Heavy-Chain and Light-Chain Changes in an Antibody Fv against a Bulb-Type Lectin Domain Protein

The target is a bulb-type lectin domain-containing protein from Sphingomonas, and the binder is an antibody Fv, a heavy-chain variable domain paired with a light-chain one. Every structure and every binding outcome described here is computed, not measured in a laboratory. Residues are numbered sequentially along each chain, so the numbers do not follow an antibody numbering scheme.

Target sequence: MRVLILAALALPLLAAKSDPLAGRVAGPPQRCISLMSQQGLYIADENLILAQQSGRRIWRANTVGRCSMQSLDTLIVDVYGSQVCRNDRYRVLRTGTSIPGPYCRFESFTPYEKPPKN

Starting design, heavy chain then light chain: VH: QVQLKQSGPGLVQPSQSLSITCTVSGFPLFNNKIHWVRQSPGKGLEWLGLISNPRNTAYSPAFISRLSISEDNSKSQVFFKMNSLQADDTAIYFCARARLIRYSLVMDYWGQGTSVTVSS VL: DIVMTQSQKFMSTTVGDRVSITCKASQNINNLLAWYQQKPGQSPKLLIYSASNRYTGVPDRFTGSGSGTDFTLTISNMQSEDLADYFCQQYSSLDPYTFGGGTKLEIK

The starting design sits across a surface built from strands and the loops between them. In the heavy chain, F30 and N31 of the first CDR lie against target Y42, and F30 also reaches target Q52. K33 hydrogen-bonds to the backbone of target L72. In the second CDR, R55 pairs its charge with target D45, hydrogen-bonds to the backbone of target S18 and A44, and rests on target P20, while N56 hydrogen-bonds to the backbone of target A44 and S71. In the third CDR, L100 and Y103 cover target I76, and Y103 also touches target P100 and hydrogen-bonds to target R91. The light chain contributes less: L32 sits against target G96 and T97, and L94 against target T95. This design is the first baseline, and each trial is compared with the baseline of its moment.

Trial 1 makes the heavy-chain mutation L50F. L50, in the second CDR, has only slight contact with target L72. The variant scores far below the baseline, which stays as it is. F50 now lies firmly against target L72, but the whole binder settles differently on the target. The likely reason is size: the bulkier aromatic ring gains its own contact at the expense of the overall fit.

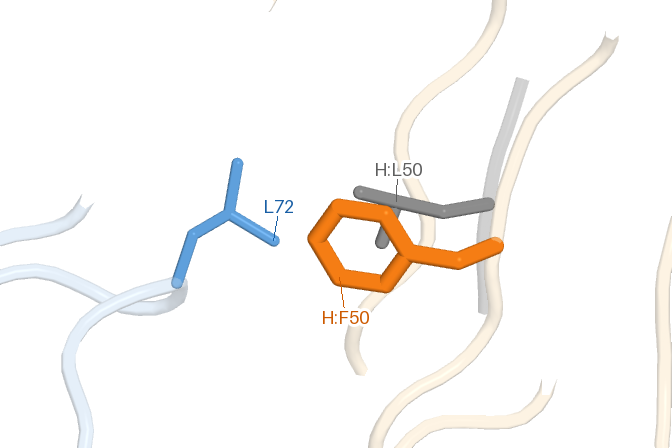
Heavy-chain L50F beside target L72, with the old side chain in gray, the new one in orange and the target's residues in blue. Dashes in these pictures mark polar contacts in a single prediction; only those that persist from model to model count as bonds in the text.

Trial 2 makes the heavy-chain mutation Y103D. Y103, in the third CDR, lies over target I76 and P100 and hydrogen-bonds to target R91. The mutant is a poorer predicted binder, and the starting design remains the baseline. D103 keeps only the contact with target P100. An aspartate is small and charged, so it probably cannot replace the broad aromatic surface that covered target I76.

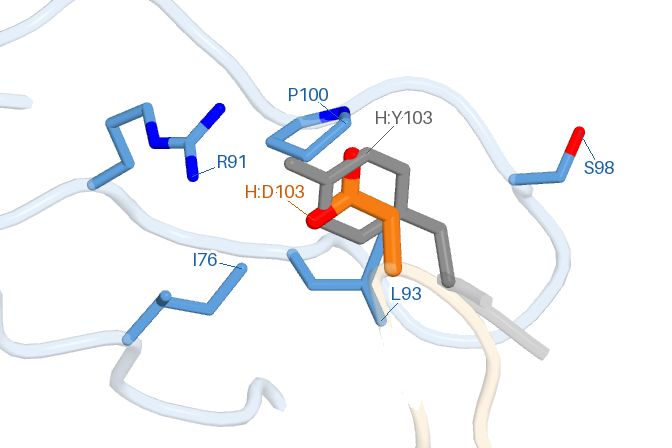
Heavy-chain Y103D with target I76, R91, L93, S98 and P100.

Trial 3 joins two heavy-chain mutations, K33M/P54M. K33 hydrogen-bonds to the backbone of target L72, and P54 only grazes target Y42. Predicted binding is greatly reduced, and the baseline is kept. The model no longer places the variant reliably on the target, so no new contacts can be read. Methionine cannot make the lysine's hydrogen bond, which may matter here, but this pair does not separate the two positions.

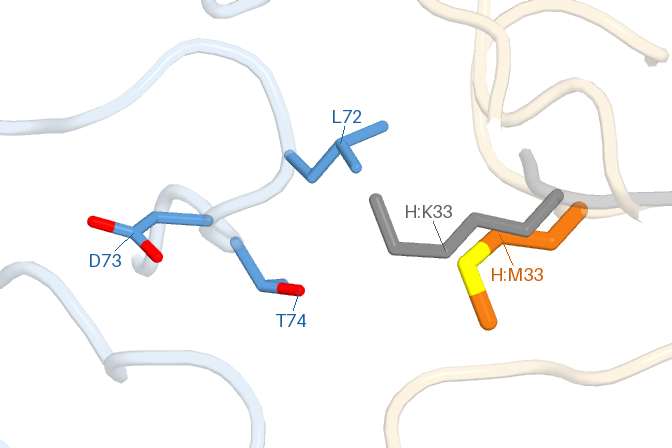
Heavy-chain K33M, laid onto the earlier design's pose, with target L72, D73 and T74.

Trial 4 makes the heavy-chain mutation K33A alone. The residue replaced is the same lysine, with its hydrogen bond to the backbone of target L72. The variant scores far below the baseline, which does not change. Here too the predicted placement on the target is unreliable. Alanine is short and uncharged and cannot form the lost hydrogen bond, so the lysine itself appears to be important.

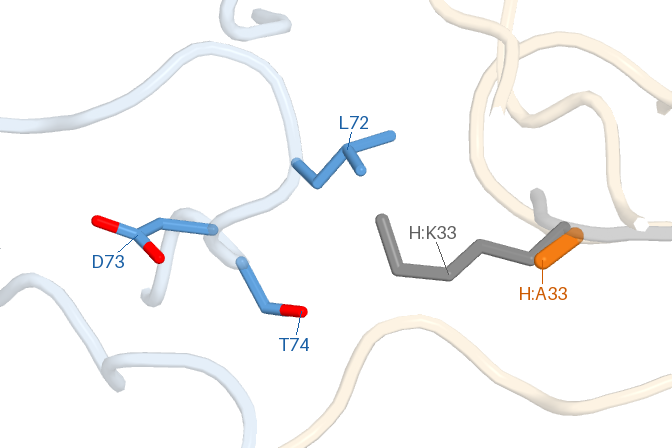
Heavy-chain K33A, laid onto the earlier design's pose, with target L72, D73 and T74.

Trial 5 combines heavy-chain L100I with light-chain L32F. Heavy-chain L100 rests on target I76, and light-chain L32 rests on target G96 and T97. The pair is a far poorer predicted binder, and the starting design stays the baseline. No dependable placement is predicted, so the contacts offer no explanation, and the loss cannot be assigned to either mutation.

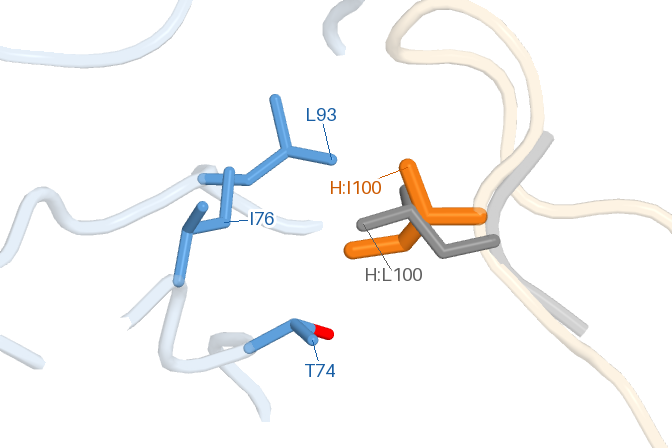
Heavy-chain L100I with target T74, I76 and L93.

Trial 6 combines heavy-chain L105F with light-chain L32V. Heavy-chain L105, in the third CDR, makes only slight contact with target T74, while light-chain L32 covers target G96 and T97. Predicted binding is reduced, and neither mutation is kept. F105 gains a firm contact with target T74, but V32 holds only target G96. Elsewhere, heavy-chain F30 exchanges target Q52 for target G40. The smaller valine may cover too little of the loop, though the two changes are not separated.

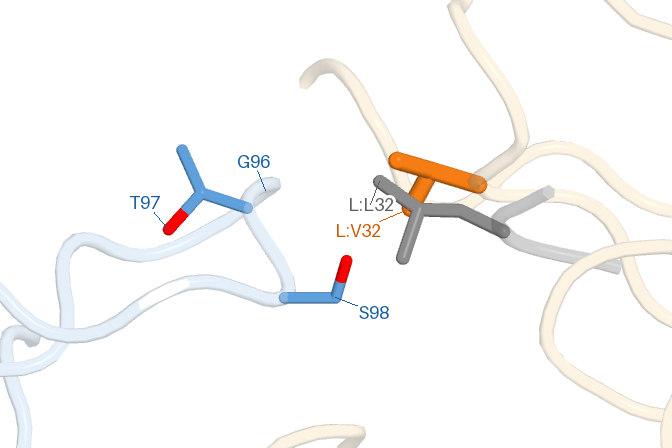
Light-chain L32V with target G96, T97 and S98.

Trial 7 makes the light-chain mutation L32F alone, replacing the leucine that lies against target G96 and T97. The variant scores below the baseline, which is still the starting design. F32 leaves both residues and sits against target S98 instead, while heavy-chain N31 gains a hydrogen bond to the backbone of target Q39. The larger ring probably does not fit the leucine's place, and the new hydrogen bond does not make up for it.

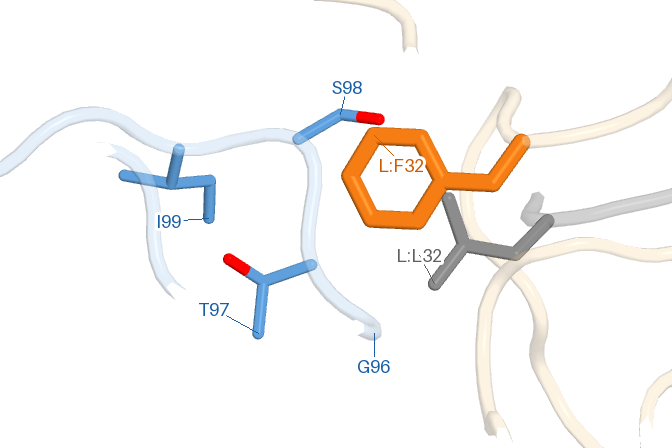
Light-chain L32F with target G96, T97, S98 and I99.

Trial 8 combines heavy-chain F30I with light-chain S92K. Heavy-chain F30 touches target Y42 and Q52, and light-chain S92 has slight contact with target G96. The pair scores above the baseline and becomes the new one, so both mutations are carried forward. I30 keeps target Y42 but gives up target Q52, and K92 makes no more of target G96 than the serine did. These contacts do not explain the gain, and neither mutation can claim it alone.

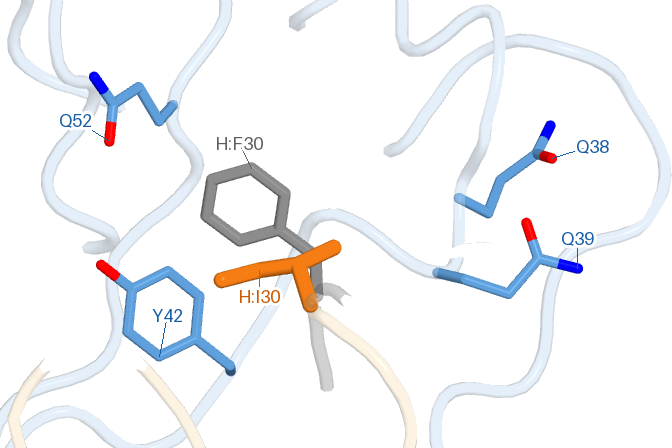
Heavy-chain F30I with target Q38, Q39, Y42 and Q52.

Trial 9 makes the heavy-chain mutation N31V. In the current baseline, N31 lies against target Q39 and hydrogen-bonds to its backbone. The mutant is a better predicted binder and becomes the baseline, now carrying V31 as well as I30 and light-chain K92. V31 rests on target G40 and Y42, while light-chain L94 loses target T95. A nonpolar side chain probably suits the tyrosine's surface better than a polar one, enough to outweigh the lost hydrogen bond.

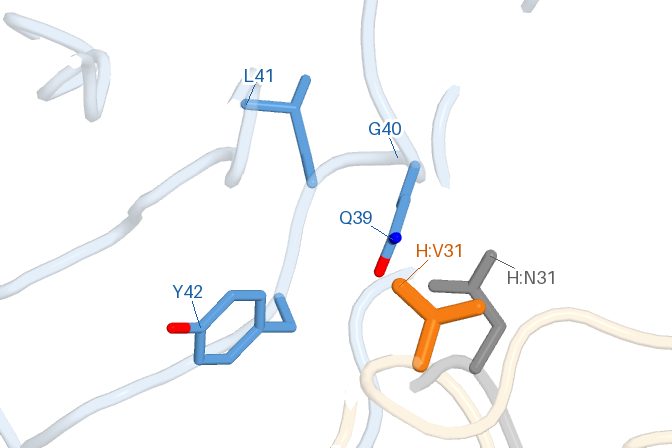
Heavy-chain N31V with target Q39, G40, L41 and Y42.

Trial 10 combines heavy-chain N53S with light-chain K92Q. Heavy-chain N53, in the second CDR, lies against target Y42 and hydrogen-bonds to the backbone of target I43; light-chain K92 only skims target G96. Predicted binding is reduced, and the baseline keeps N53 and K92. S53 has only slight contact with target Y42 and I43, and Q92 sits much as the lysine did. Heavy-chain P54 gains target Y42 and light-chain L94 regains target T95, but heavy-chain V31 loses target Y42 and L105 loses target T74. Serine is shorter than asparagine, which may explain the weaker hold at position 53, though the pair leaves the cause open.

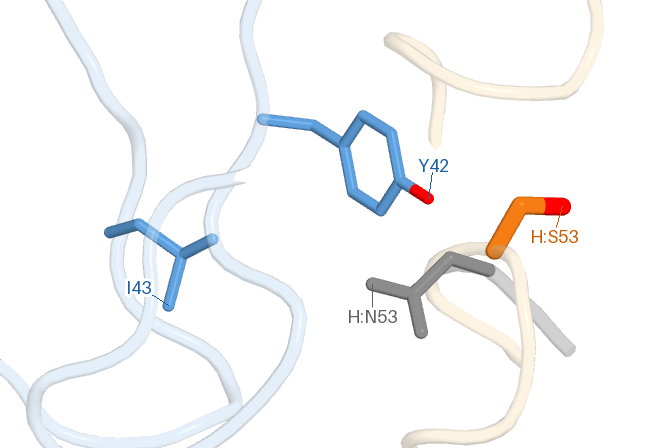
Heavy-chain N53S with target Y42 and I43.

Trial 11 makes the heavy-chain mutation L105V, where the leucine rests on target T74. The variant scores above the baseline and replaces it, so V105 is carried forward. The valine keeps the contact with target T74, and neighboring heavy-chain L100 now reaches that residue too. The smaller side chain perhaps leaves room for L100 to come closer.

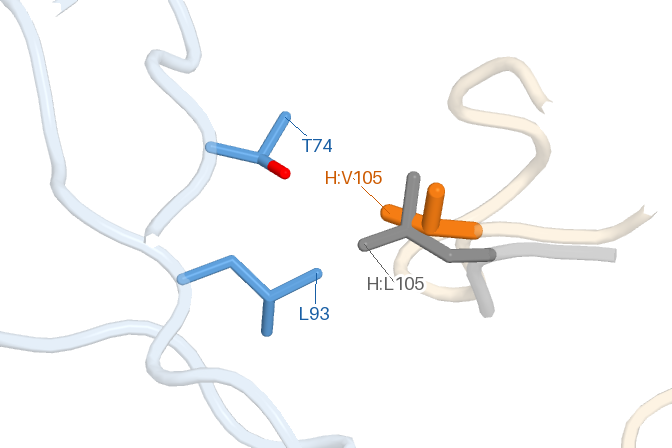
Heavy-chain L105V with target T74 and L93.

Trial 12 makes the heavy-chain mutation N53I, replacing the asparagine that touches target Y42 and hydrogen-bonds to the backbone of target I43. The mutant is a poorer predicted binder, and N53 stays in the baseline. I53 has only slight contact with target Y42. Around it, heavy-chain K33 exchanges its hydrogen bond to the backbone of target L72 for simple contact with that residue, R55 loses target S18 and P20, and I30 gains target Q52. Isoleucine's side chain cannot hydrogen-bond, which probably accounts for at least part of the loss.

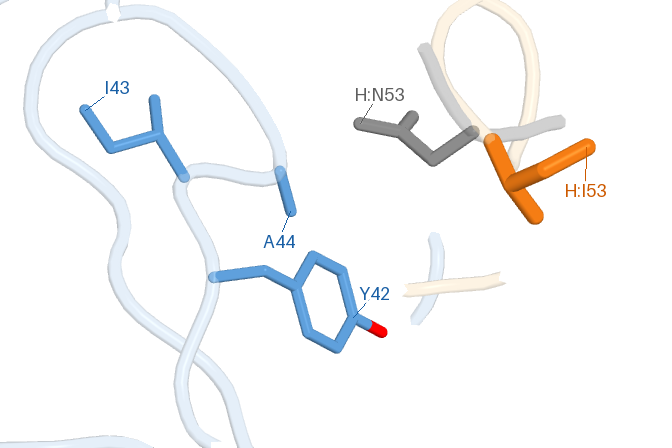
Heavy-chain N53I with target Y42, I43 and A44.

Trial 13 combines heavy-chain I30F with light-chain I29V. Heavy-chain I30 lies against target Q39 and Y42, and light-chain I29 has no steady contact with the target. Predicted binding is essentially unchanged, and the baseline keeps both isoleucines. F30 holds target Y42 but not Q39, and V29 remains without a steady contact. Heavy-chain R55 gains packing against target D45, while V31 loses target Y42. Both side chains at position 30 are nonpolar, which may be why the exchange matters so little.

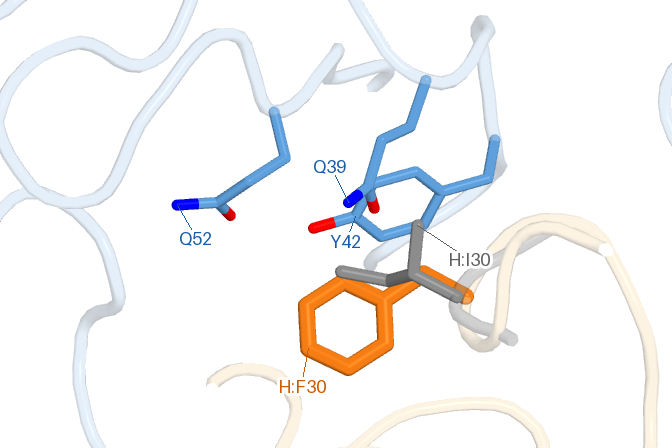
Heavy-chain I30F with target Q39, Y42 and Q52.

Trial 14 joins two heavy-chain mutations, L50W/R55K. L50 only brushes target L72, whereas R55 pairs its charge with target D45, hydrogen-bonds to the backbone of target S18 and A44, and lies against target K17, P20 and A44. The variant scores far below the baseline, which is retained. Its placement on the target is not dependable, so the new side chains have no contacts to report. The large tryptophan may be too bulky, as phenylalanine seemed to be at the same position, but the share due to R55K stays unknown.

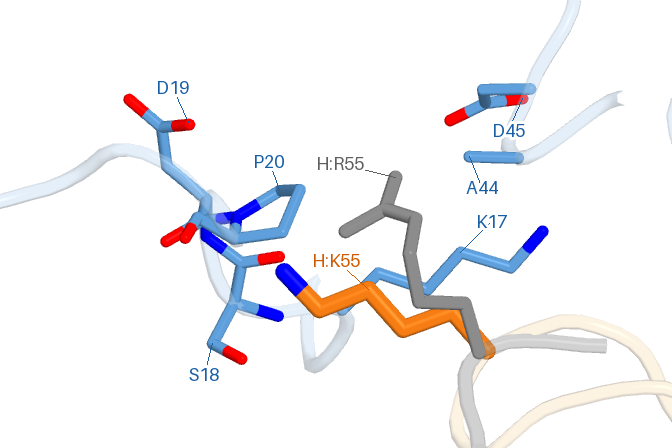
Heavy-chain R55K, laid onto the earlier design's pose, with target K17, S18, D19, P20, A44 and D45.

Trial 15 makes the heavy-chain mutation N56D. N56 hydrogen-bonds to target K17 and to the backbone of target A44 and S71, and also lies against target S71. Predicted binding is greatly reduced, and N56 is kept. D56 forms a salt bridge with target K17 and still engages target S71, but it loses the hydrogen bond to target A44 and brings its negative charge close to target D45. Repulsion between the two acids is the likely cost, and the new salt bridge does not cover it.

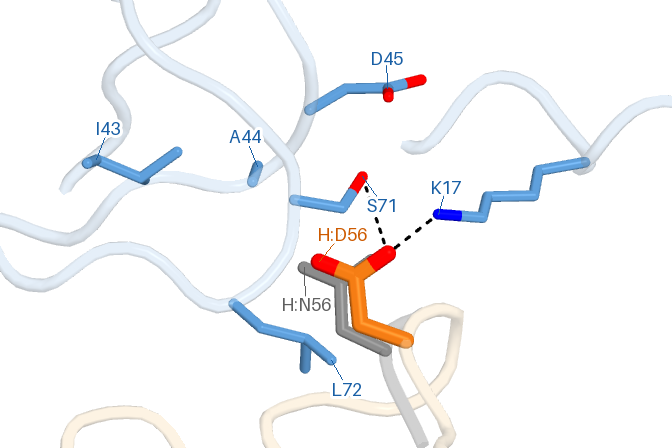
Heavy-chain N56D with target K17, I43, A44, D45, S71 and L72.

Trial 16 makes the light-chain mutation Y91T. Y91, in the third CDR, has only slight contact with target G96. The mutant is a far poorer predicted binder, and the baseline keeps the tyrosine. The predicted placement becomes unreliable. So slight a contact does not explain so large a loss, and the cause remains open.

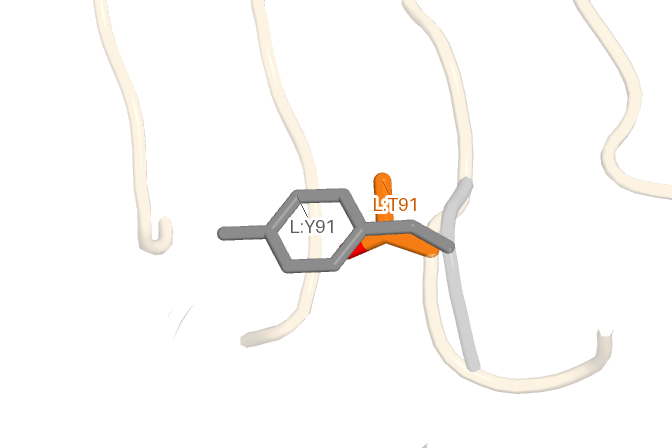
Light-chain Y91T, laid onto the earlier design's pose, with no target residue close enough to be drawn.

Trial 17 makes the heavy-chain mutation V105H, replacing the valine that rests on target T74. The variant scores below the baseline, and V105 stays. H105 keeps the contact and adds a hydrogen bond to target T74, while heavy-chain Y103 gains target S98. The added contacts do not explain the loss; the histidine's greater size and polarity may suit this spot less well.

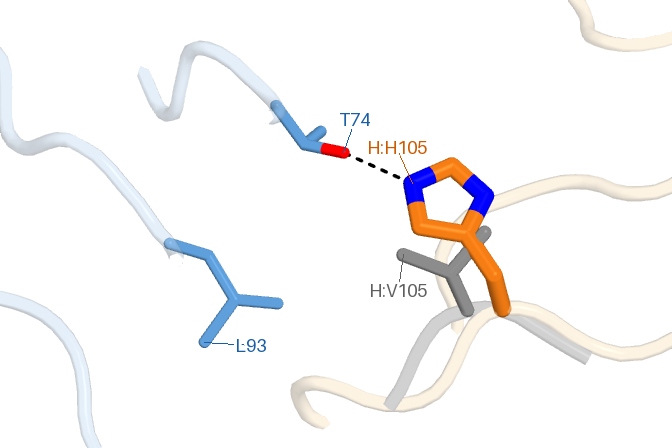
Heavy-chain V105H with target T74 and L93.

The best design overall is therefore the baseline set in trial 11, with heavy-chain F30I, N31V and L105V and light-chain S92K. It is a far better predicted binder than the starting design.

Final design, heavy chain then light chain: VH: QVQLKQSGPGLVQPSQSLSITCTVSGFPLIVNKIHWVRQSPGKGLEWLGLISNPRNTAYSPAFISRLSISEDNSKSQVFFKMNSLQADDTAIYFCARARLIRYSVVMDYWGQGTSVTVSS VL: DIVMTQSQKFMSTTVGDRVSITCKASQNINNLLAWYQQKPGQSPKLLIYSASNRYTGVPDRFTGSGSGTDFTLTISNMQSEDLADYFCQQYKSLDPYTFGGGTKLEIK

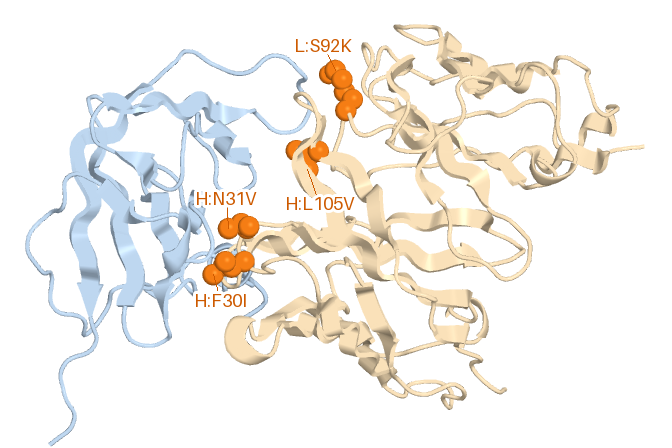
The whole final complex, with the target in pale blue, the binder in pale orange and the side chains that differ from the start as orange spheres.

Taken together, the predictions favor a binder that holds this target mainly through its heavy chain. Around target Y42, they favor nonpolar side chains in the first CDR: valine at position 31 is preferred to asparagine, and isoleucine and phenylalanine at position 30 appear nearly interchangeable. Beside them, K33 should stay a lysine that can hydrogen-bond to the backbone of target L72, since alanine alone is very costly.

In the second CDR, the polar, uncharged asparagines at 53 and 56 suit the exposed backbone of the target's strand and loop. Isoleucine at 53 and aspartate at 56 are each unfavorable, the latter probably because target D45 is near. That same acid favors a positive charge at R55, although lysine there was tried only together with a change at L50. Phenylalanine at 50 is costly by itself, so large aromatic residues are best avoided at that position.

In the third CDR, Y103 supplies a broad aromatic surface that aspartate does not replace, and a small nonpolar valine at 105 is predicted to do better than leucine or histidine against target T74. L100 lies against target T74 and I76, but its one replacement was paired with another mutation, so its tolerance is unknown.

On the light chain, leucine at 32 suits target G96 and T97 better than phenylalanine, and Y91 is best left alone even though its contacts do not show why. The value of lysine at 92 is unsettled, because it was never tested by itself. The general lesson is that an added contact, even a salt bridge, is not enough if it brings bulk or charge that the surrounding surface does not accept.